User: How can a small helical binder cover exposed aromatic rings while also suiting the charged side chains around them? That is the problem at this site on a Burkholderiales heme oxygenase.

The target sequence is MTHGSLLQPSPVKGASQFRGHALQVLRLATVPFHTQLDAHAAMRRLQEPDCSAADLKLALLSLQRPVQLIEQALDAHGCDLSQALGVPTQPWSDWLREDLHQLASVEVPPVPELSMRPSGLATGMIDCLGLQYVMMGSTFGATFLADQLARSGDERVRASRYFQLVGSLRIHFQGWSHTLNGLLYSQHELDCMAKAACRAFSLFIDALPERP

The starting minibinder is MSEKEEIIKKLEEIIKELNKIVKKLMELAKTSDGDIRARIMTVARDLFEIANELQSIIDDLKE

This is the structural model for those sequences.
């Protein structure tokens, strides 16, 4: 078994193959989801100087199940984030659990329950690349959020680590995107990859409370 | 310098300028109103990813 060339797609006979397009396809397909997620009230609260521990806890609870589901889907296909990044890292859901433990006494309303199962997110290696894109893309936003949270007047908010740790992984985006773009894909595979990324974004959006 | 090497150098310059713009947009977002901030960050993210798409072209040219 050779997984040294991560996730080489199988060509469809007679179909055109594409190199160098996957990152663009994924970005263009997911722009509306990025915009919707960034504009969501719970995410906007994290960016304000007066972000409270309750605002933070609500957001972290909302992220917990989607991150767990994506990690489980990736694990099921041998595509975990540590492997994708090329560096050892704990499950990101462990970082969420640690922050939530430190916030255990903070009261917040419940977050929506999700019915999605890991098998609904990815049925193969191509889908996993779409899931990886969403997680790797979150490292960019995490660097911004980490900077904002570090300036909070609330010690518990400043002490949180999830966004700081995820943001610290942003430097590996280029290496991951280089590997992604260096492989050949059929148009069908690019479409599947993009649809999987959109499913992952929808999962995050569905997990957010309608109102904080 | 070859035509290929000239293209690579120009792309490297463009990527450097894009990264500067991304950094400026992120700083501007820190002082912007919530709705405007979200729109600025969306653009910054797009430019960050576009810079990586351009790097991929450079990597292909260096093969």
């Amino acid at each position: 078994m050779t997984h040294g060339s991560l996730l080489q797609p199988s060509p469809v006979k007679g179909a055109s193959q594409f190199r160098g397009h996957a990152l663009q396809v994924l970005r263009l397909a997911t722009v509306p989801f990025h915009t919707q997620l960034d504009a969501h009230a719970a995410m906007r609260r994290l960016q304000e100087p007066d972000c409270s521990a309750a605002d933070l806890k609500l957001a972290l609870l909302s992220l917990q199940r989607p991150v767990q589901l994506i990690e489980q889907a990736l694990d099921a296909h041998g595509c975990d984030l540590s492997q994708a990044l090329g560096v050892p890292t704990q499950p990101w859901s462990d970082w969420l659990r640690e922050d939530l433990h430190q916030l255990a006494s903070v009261e917040v309303p419940p977050v929506p329950e999700l019915s999605m199962r890991p098998s609904g997110l990815a049925t193969g290696m191509i889908d996993c690349l779409g899931l990886q894109y969403v997680m790797m893309g979150s490292t960019f936003g995490a660097t911004f959020l980490a900077d904002q949270l570090a300036r909070s007047g609330d010690e518990r908010v400043r002490a949180s680590r999830y966004f700081q740790l995820v943001g610290s992984l942003r430097i590996h985006f280029q290496g991951w995107s280089h590997t992604l773009n260096g492989l050949l894909y059929s148009q069908h595979e690019l479409d599947c990859m993009a649809k999987a990324a959109c499913r992952a974004f929808s999962l995050f959006i569905d997990a957010l409370p309608e109102r904080p | 310098m070859s035509e290929k090497e000239e293209i690579i150098k120009k792309l490297e310059e463009i990527i450097k300028e894009l990264n500067k713009i991304v950094k400026k947009l992120m700083e501007l977002a820190k002082t912007s109103d919530g709705d405007i901030r979200a729109r600025i960050m969306t653009v910054a993210r797009d430019l960050f990813e576009i810079a990586n798409e351009l790097q991929s072209i450079i990597d292909d040219l260096k093969e």

Expert: It lays two helices over the target's Phe140, Phe144 and Phe173, with polar contacts around them. Every structure and effect here comes from computation, not measurement.

User: The binder's Ile50 and Glu53 both touch target Arg27, Glu53 through a salt bridge. Tell me whether I50L/E53T affects binding.

Expert: It seems to: predicted binding weakens sharply. Leu50 still meets Arg27, but Thr53 only grazes the target. The lost charge pair is a plausible cause.

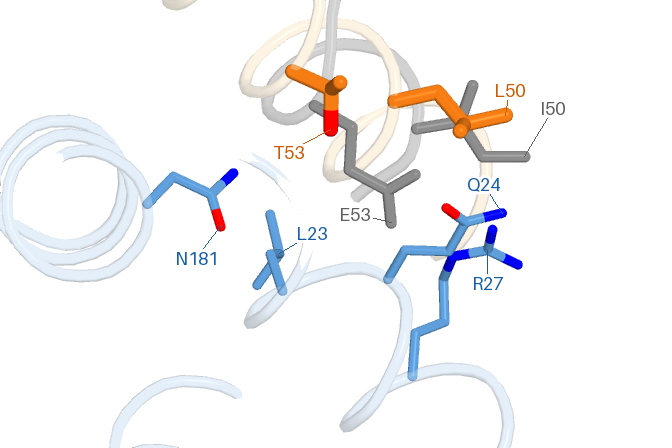
I50L/E53T near target Leu23, Gln24 and Arg27, with old side chains gray, new ones orange and target residues blue. Dashes in these pictures mark polar contacts in a single prediction; a bond that most other predictions lack is treated as absent in the text.

User: Binder Thr42 hardly reaches the target, while Phe48 lies against target Phe140, Arg170 and Phe173. Does T42S/F48W weaken binding?

Expert: No, it is predicted to strengthen it, making this the best design so far. Ser42 stays peripheral and Trp48 keeps the same partners. Its larger ring may cover them better, though neither mutation appears alone.

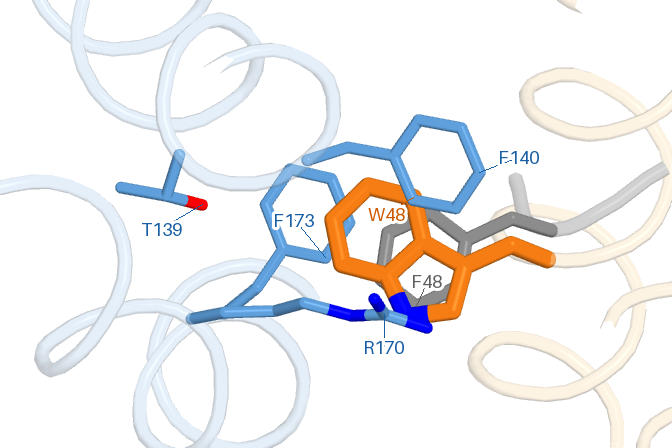
F48W beside target Phe140, Arg170 and Phe173.

User: Binder Arg45 rests on target His34, Gly137 and Phe140, and Glu49 pairs with target Arg27 and hydrogen-bonds to Tyr133. Should R45H/E49W be considered a gain-of-binding mutant?

Expert: No, it is expected to lose heavily. His45 makes hydrogen bonds and Trp49 packs broadly, but the salt bridge and Tyr133 bond disappear. Added bulk probably cannot replace that carboxylate.

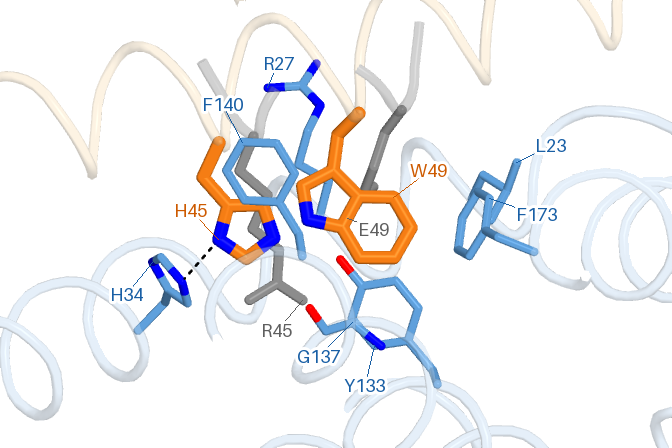
R45H/E49W among target Arg27, His34, Tyr133 and Phe140.

User: Binder Asn52 touches target Phe173 and Gln174, and Asp59 hydrogen-bonds to Gln174. Should N52A/D59R bind worse than the best design so far?

Expert: No, it should bind better in the model, and both mutations carry forward. Ala52 sits on Phe173, and Arg59 on target His178. A methyl may suit the ring better than an amide, but the credit cannot be divided.

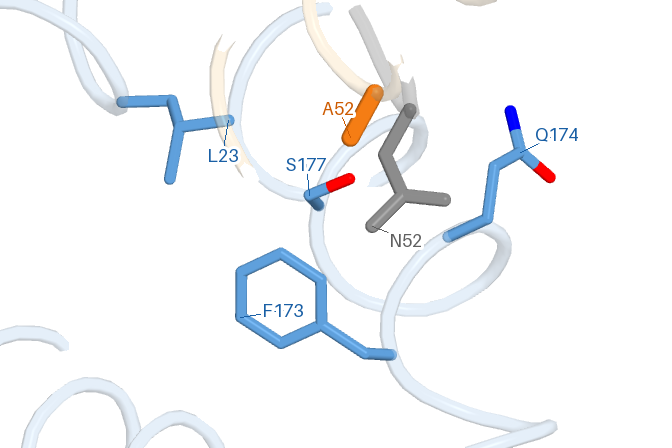
N52A near target Phe173 and Gln174.

User: Binder Glu49 still bonds to target Tyr133, and both it and Ile50 touch Arg27. How would binding shift with E49K/I50L?

Expert: It would likely weaken greatly. The model finds no reliable placement for the binder, so new contacts are unknown. Lysine beside Arg27 may cause repulsion.

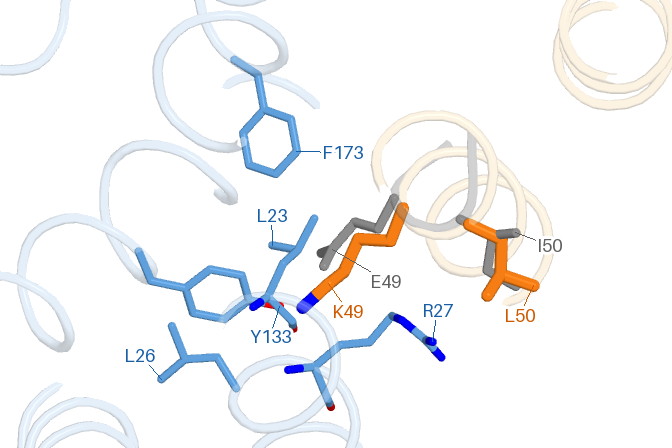
E49K/I50L laid onto the earlier design's pose, near target Arg27 and Tyr133.

User: Binder Ala52 touches target Phe173, while Glu53 pairs with Arg27 and bonds to Gln24's backbone. Tell me whether A52M/E53I affects binding.

Expert: It seems to: computed binding weakens. Met52 reaches target Gln174 as well, and Ile53 lies against Leu23 and Gln24 without either polar link. Even with binder Asp46 now pairing with Arg27, the acid at 53 appears to be missed.

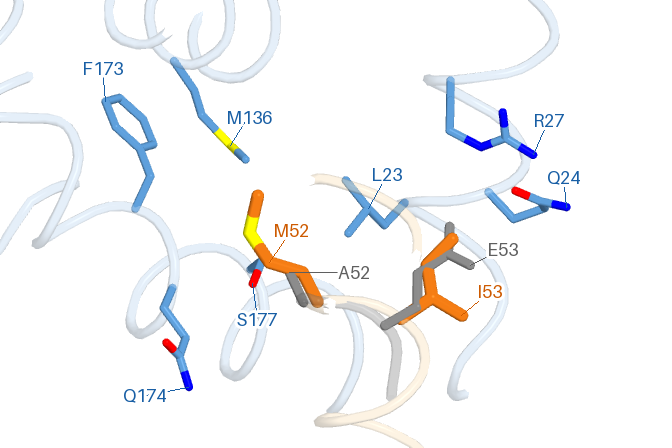
A52M/E53I among target Leu23, Gln24, Arg27 and Phe173.

User: Binder Glu49 reaches target Arg27, Tyr133 and Phe173, and Ile50 only Arg27. Does E49D/I50L weaken binding?

Expert: Yes, the prediction falls steeply. Asp49 keeps the charge but touches only Arg27, which Leu50 now just brushes. Glutamate's length probably matters, although I50L could contribute.

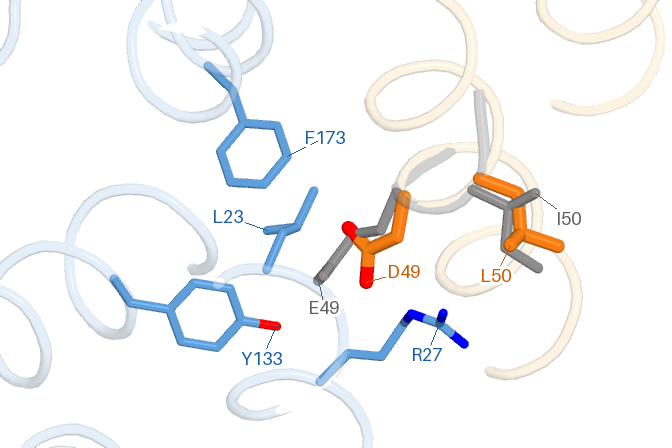
E49D/I50L near target Arg27, Tyr133 and Phe173.

User: Binder Arg37 touches target Gln47 and Phe144 and pairs with Glu48, while Glu53 pairs with Arg27. Should R37K/E53D be considered a gain-of-binding mutant?

Expert: No, predicted binding is neutral, so it is not kept. Lys37 retains only Gln47. Asp53 preserves its salt bridge and hydrogen-bonds to target Asn181, suggesting a shorter acid fits here.

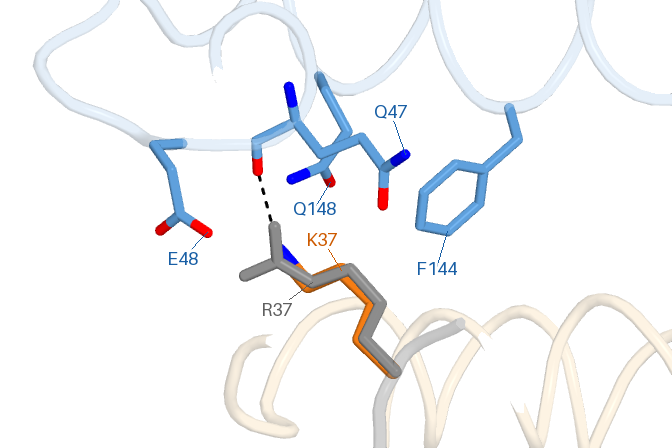
R37K near target Gln47, Glu48 and Phe144.

User: Binder Lys30 lies on target Phe144 and pairs with Asp147, and Gln55 touches Gln174. Should K30R/Q55L bind worse than the best design so far?

Expert: No, it is modelled as about the same and is set aside. Leu55 still touches Gln174. Arg30 keeps the salt bridge and bonds to target Gln148, but nearby Arg151 may offset that with its like charge.

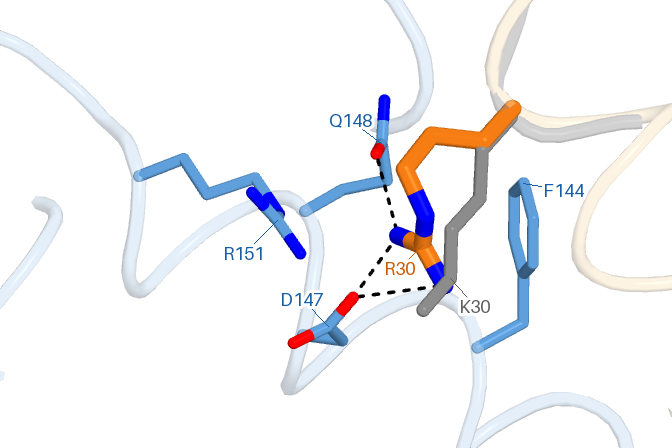
K30R among target Phe144, Asp147, Gln148 and Arg151.

User: Binder Asp46 skims target Arg27 and Val31, and Ser56 hydrogen-bonds to His178. How would binding shift with D46E/S56G?

Expert: It would probably not shift, so neither mutation stays. Glu46 remains marginal. Gly56 loses the bond, but binder Asp60 forms one to His178, perhaps compensating.

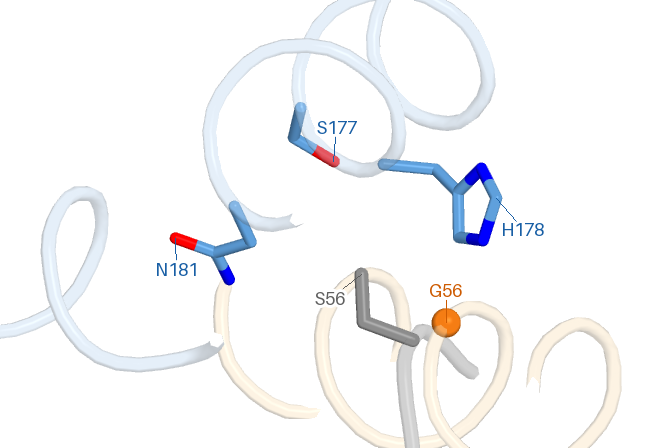
S56G near target Ser177, His178 and Asn181.

User: Binder Met41 covers target Phe140 and Phe144, and Glu53 pairs with Arg27. Tell me whether M41N/E53A affects binding.

Expert: It seems to: predicted binding drops sharply, and the binder sits differently. Asn41 meets target Leu184 instead, and Ala53 has no consistent partner. Removing both a hydrophobic contact and a salt bridge likely undermines the original arrangement.

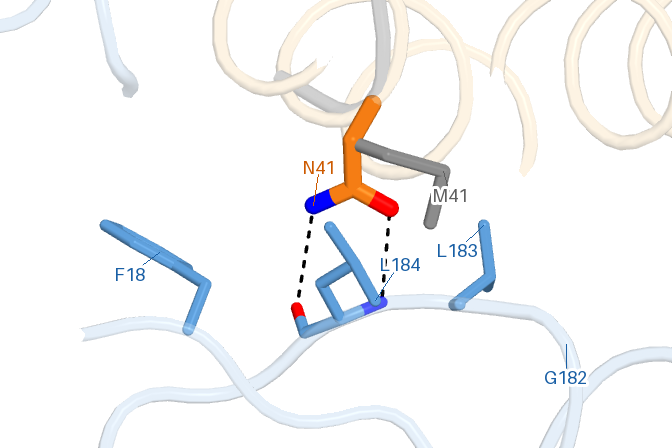
M41N near target Gly182, Leu183 and Leu184, with the old binder laid onto the new pose.

User: Binder Ala44 sits against target Phe140, and Ile50 against Arg27. Does A44M/I50V weaken binding?

Expert: Yes, severely in the prediction, which settles on no dependable arrangement. Methionine may be too large for the space beside Phe140.

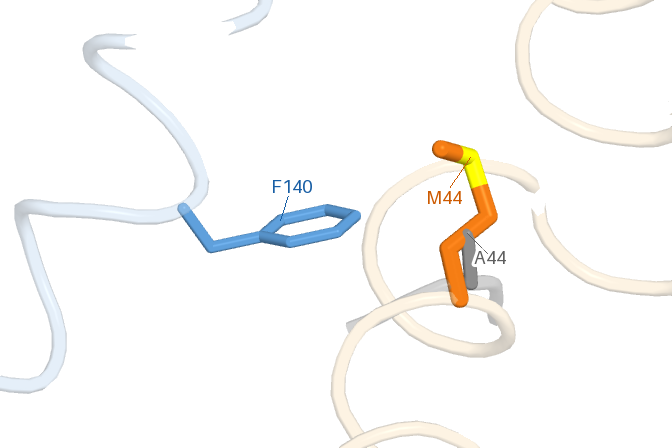
A44M beside target Phe140.

User: Binder Ala44 still faces target Phe140, and Arg59 rests on His178. Should A44R/R59V be considered a gain-of-binding mutant?

Expert: No, a large loss is predicted, again with the binder's position uncertain. Both bulky replacements at 44 fit the idea of crowding, though each comes with another mutation.

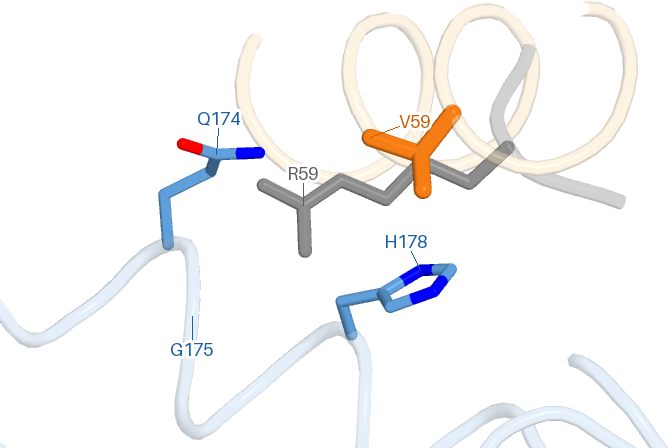
R59V near target Gln174 and His178.

User: Binder Gly34 lightly touches target Arg44, while Glu53 contacts Leu23, Gln24 and Arg27. Should G34P/E53D bind worse than the best design so far?

Expert: No, it is predicted to bind better and takes over. Asp53 again links to target Arg27 and Asn181, and binder Glu49 regains its salt bridge. Pro34 makes little contact but may stiffen the second helix's start. Since R37K/E53D is neutral, either proline helps or Lys37 masks a benefit from Asp53.

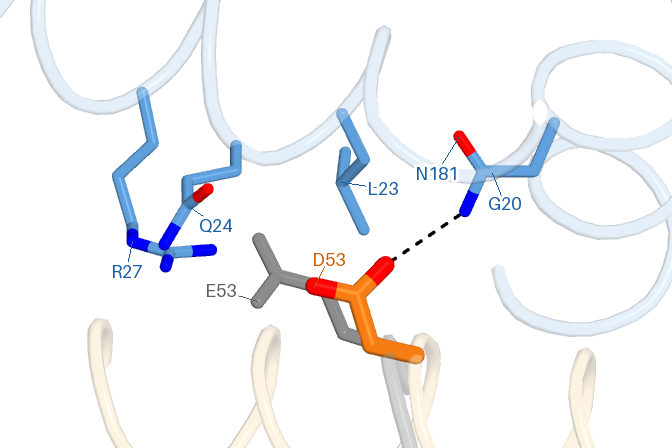
E53D among target Leu23, Arg27 and Asn181.

User: Binder Ile7 has no lasting target contact, and Gln55 touches target Gln174 and His178. How would binding shift with I7A/Q55N?

Expert: It would probably not shift, and the mutant is not kept. Ala7 stays out of contact and Asn55 retains only Gln174, suggesting position 55 is forgiving.

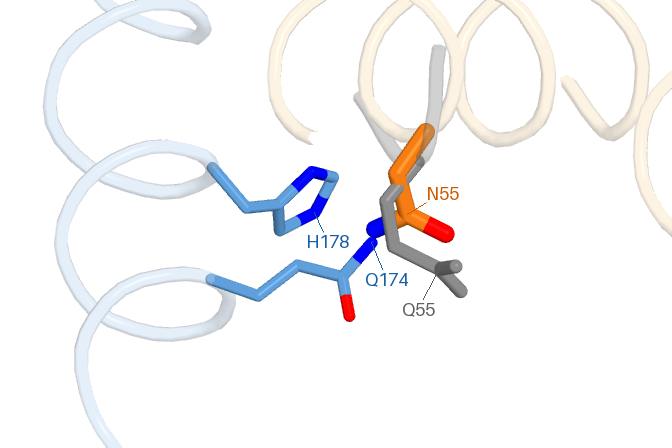
Q55N near target Gln174 and His178.

User: Which design comes out best overall?

Expert: It is G34P/T42S/F48W/N52A/E53D/D59R, with a confidently modelled interface and far better predicted binding than the start.

Its sequence is MSEKEEIIKKLEEIIKELNKIVKKLMELAKTSDPDIRARIMSVARDLWEIAADLQSIIRDLKE

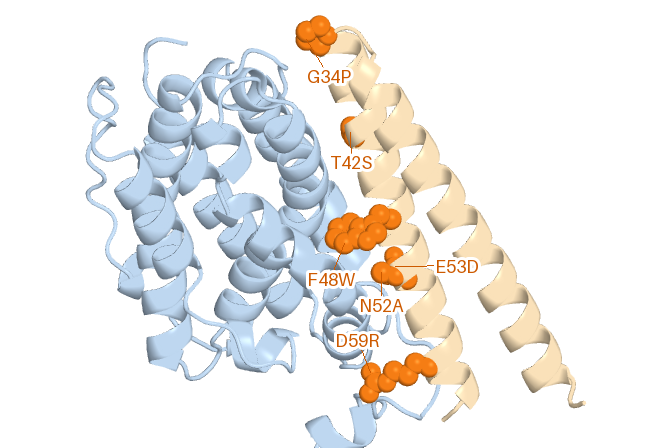
The whole final complex, with the target pale blue, the binder pale orange and side chains that differ from the start as orange spheres.

User: What does this target want from a binder?

Expert: The predictions favor hydrophobic cover for target Phe140, Phe144 and Phe173, supplied by binder Val22, Met26, Ala29, Met41 and a large aromatic at 48, with small alanines at 44 and 52. They also favor two acids facing target Arg27: glutamate at 49, long enough to reach Tyr133, and aspartate or glutamate at 53.

Around the edge, binder Lys30, Asp35 and Arg37 pair with target Asp147, Arg44 and Glu48, and Arg59 meets His178. Binder positions 46, 55 and 56 look tolerant. Because mutations come in pairs, individual assignments remain inferences, but the predictions argue against bulk at 44, a small polar residue at 41, replacing Glu49 or removing the charge at 53.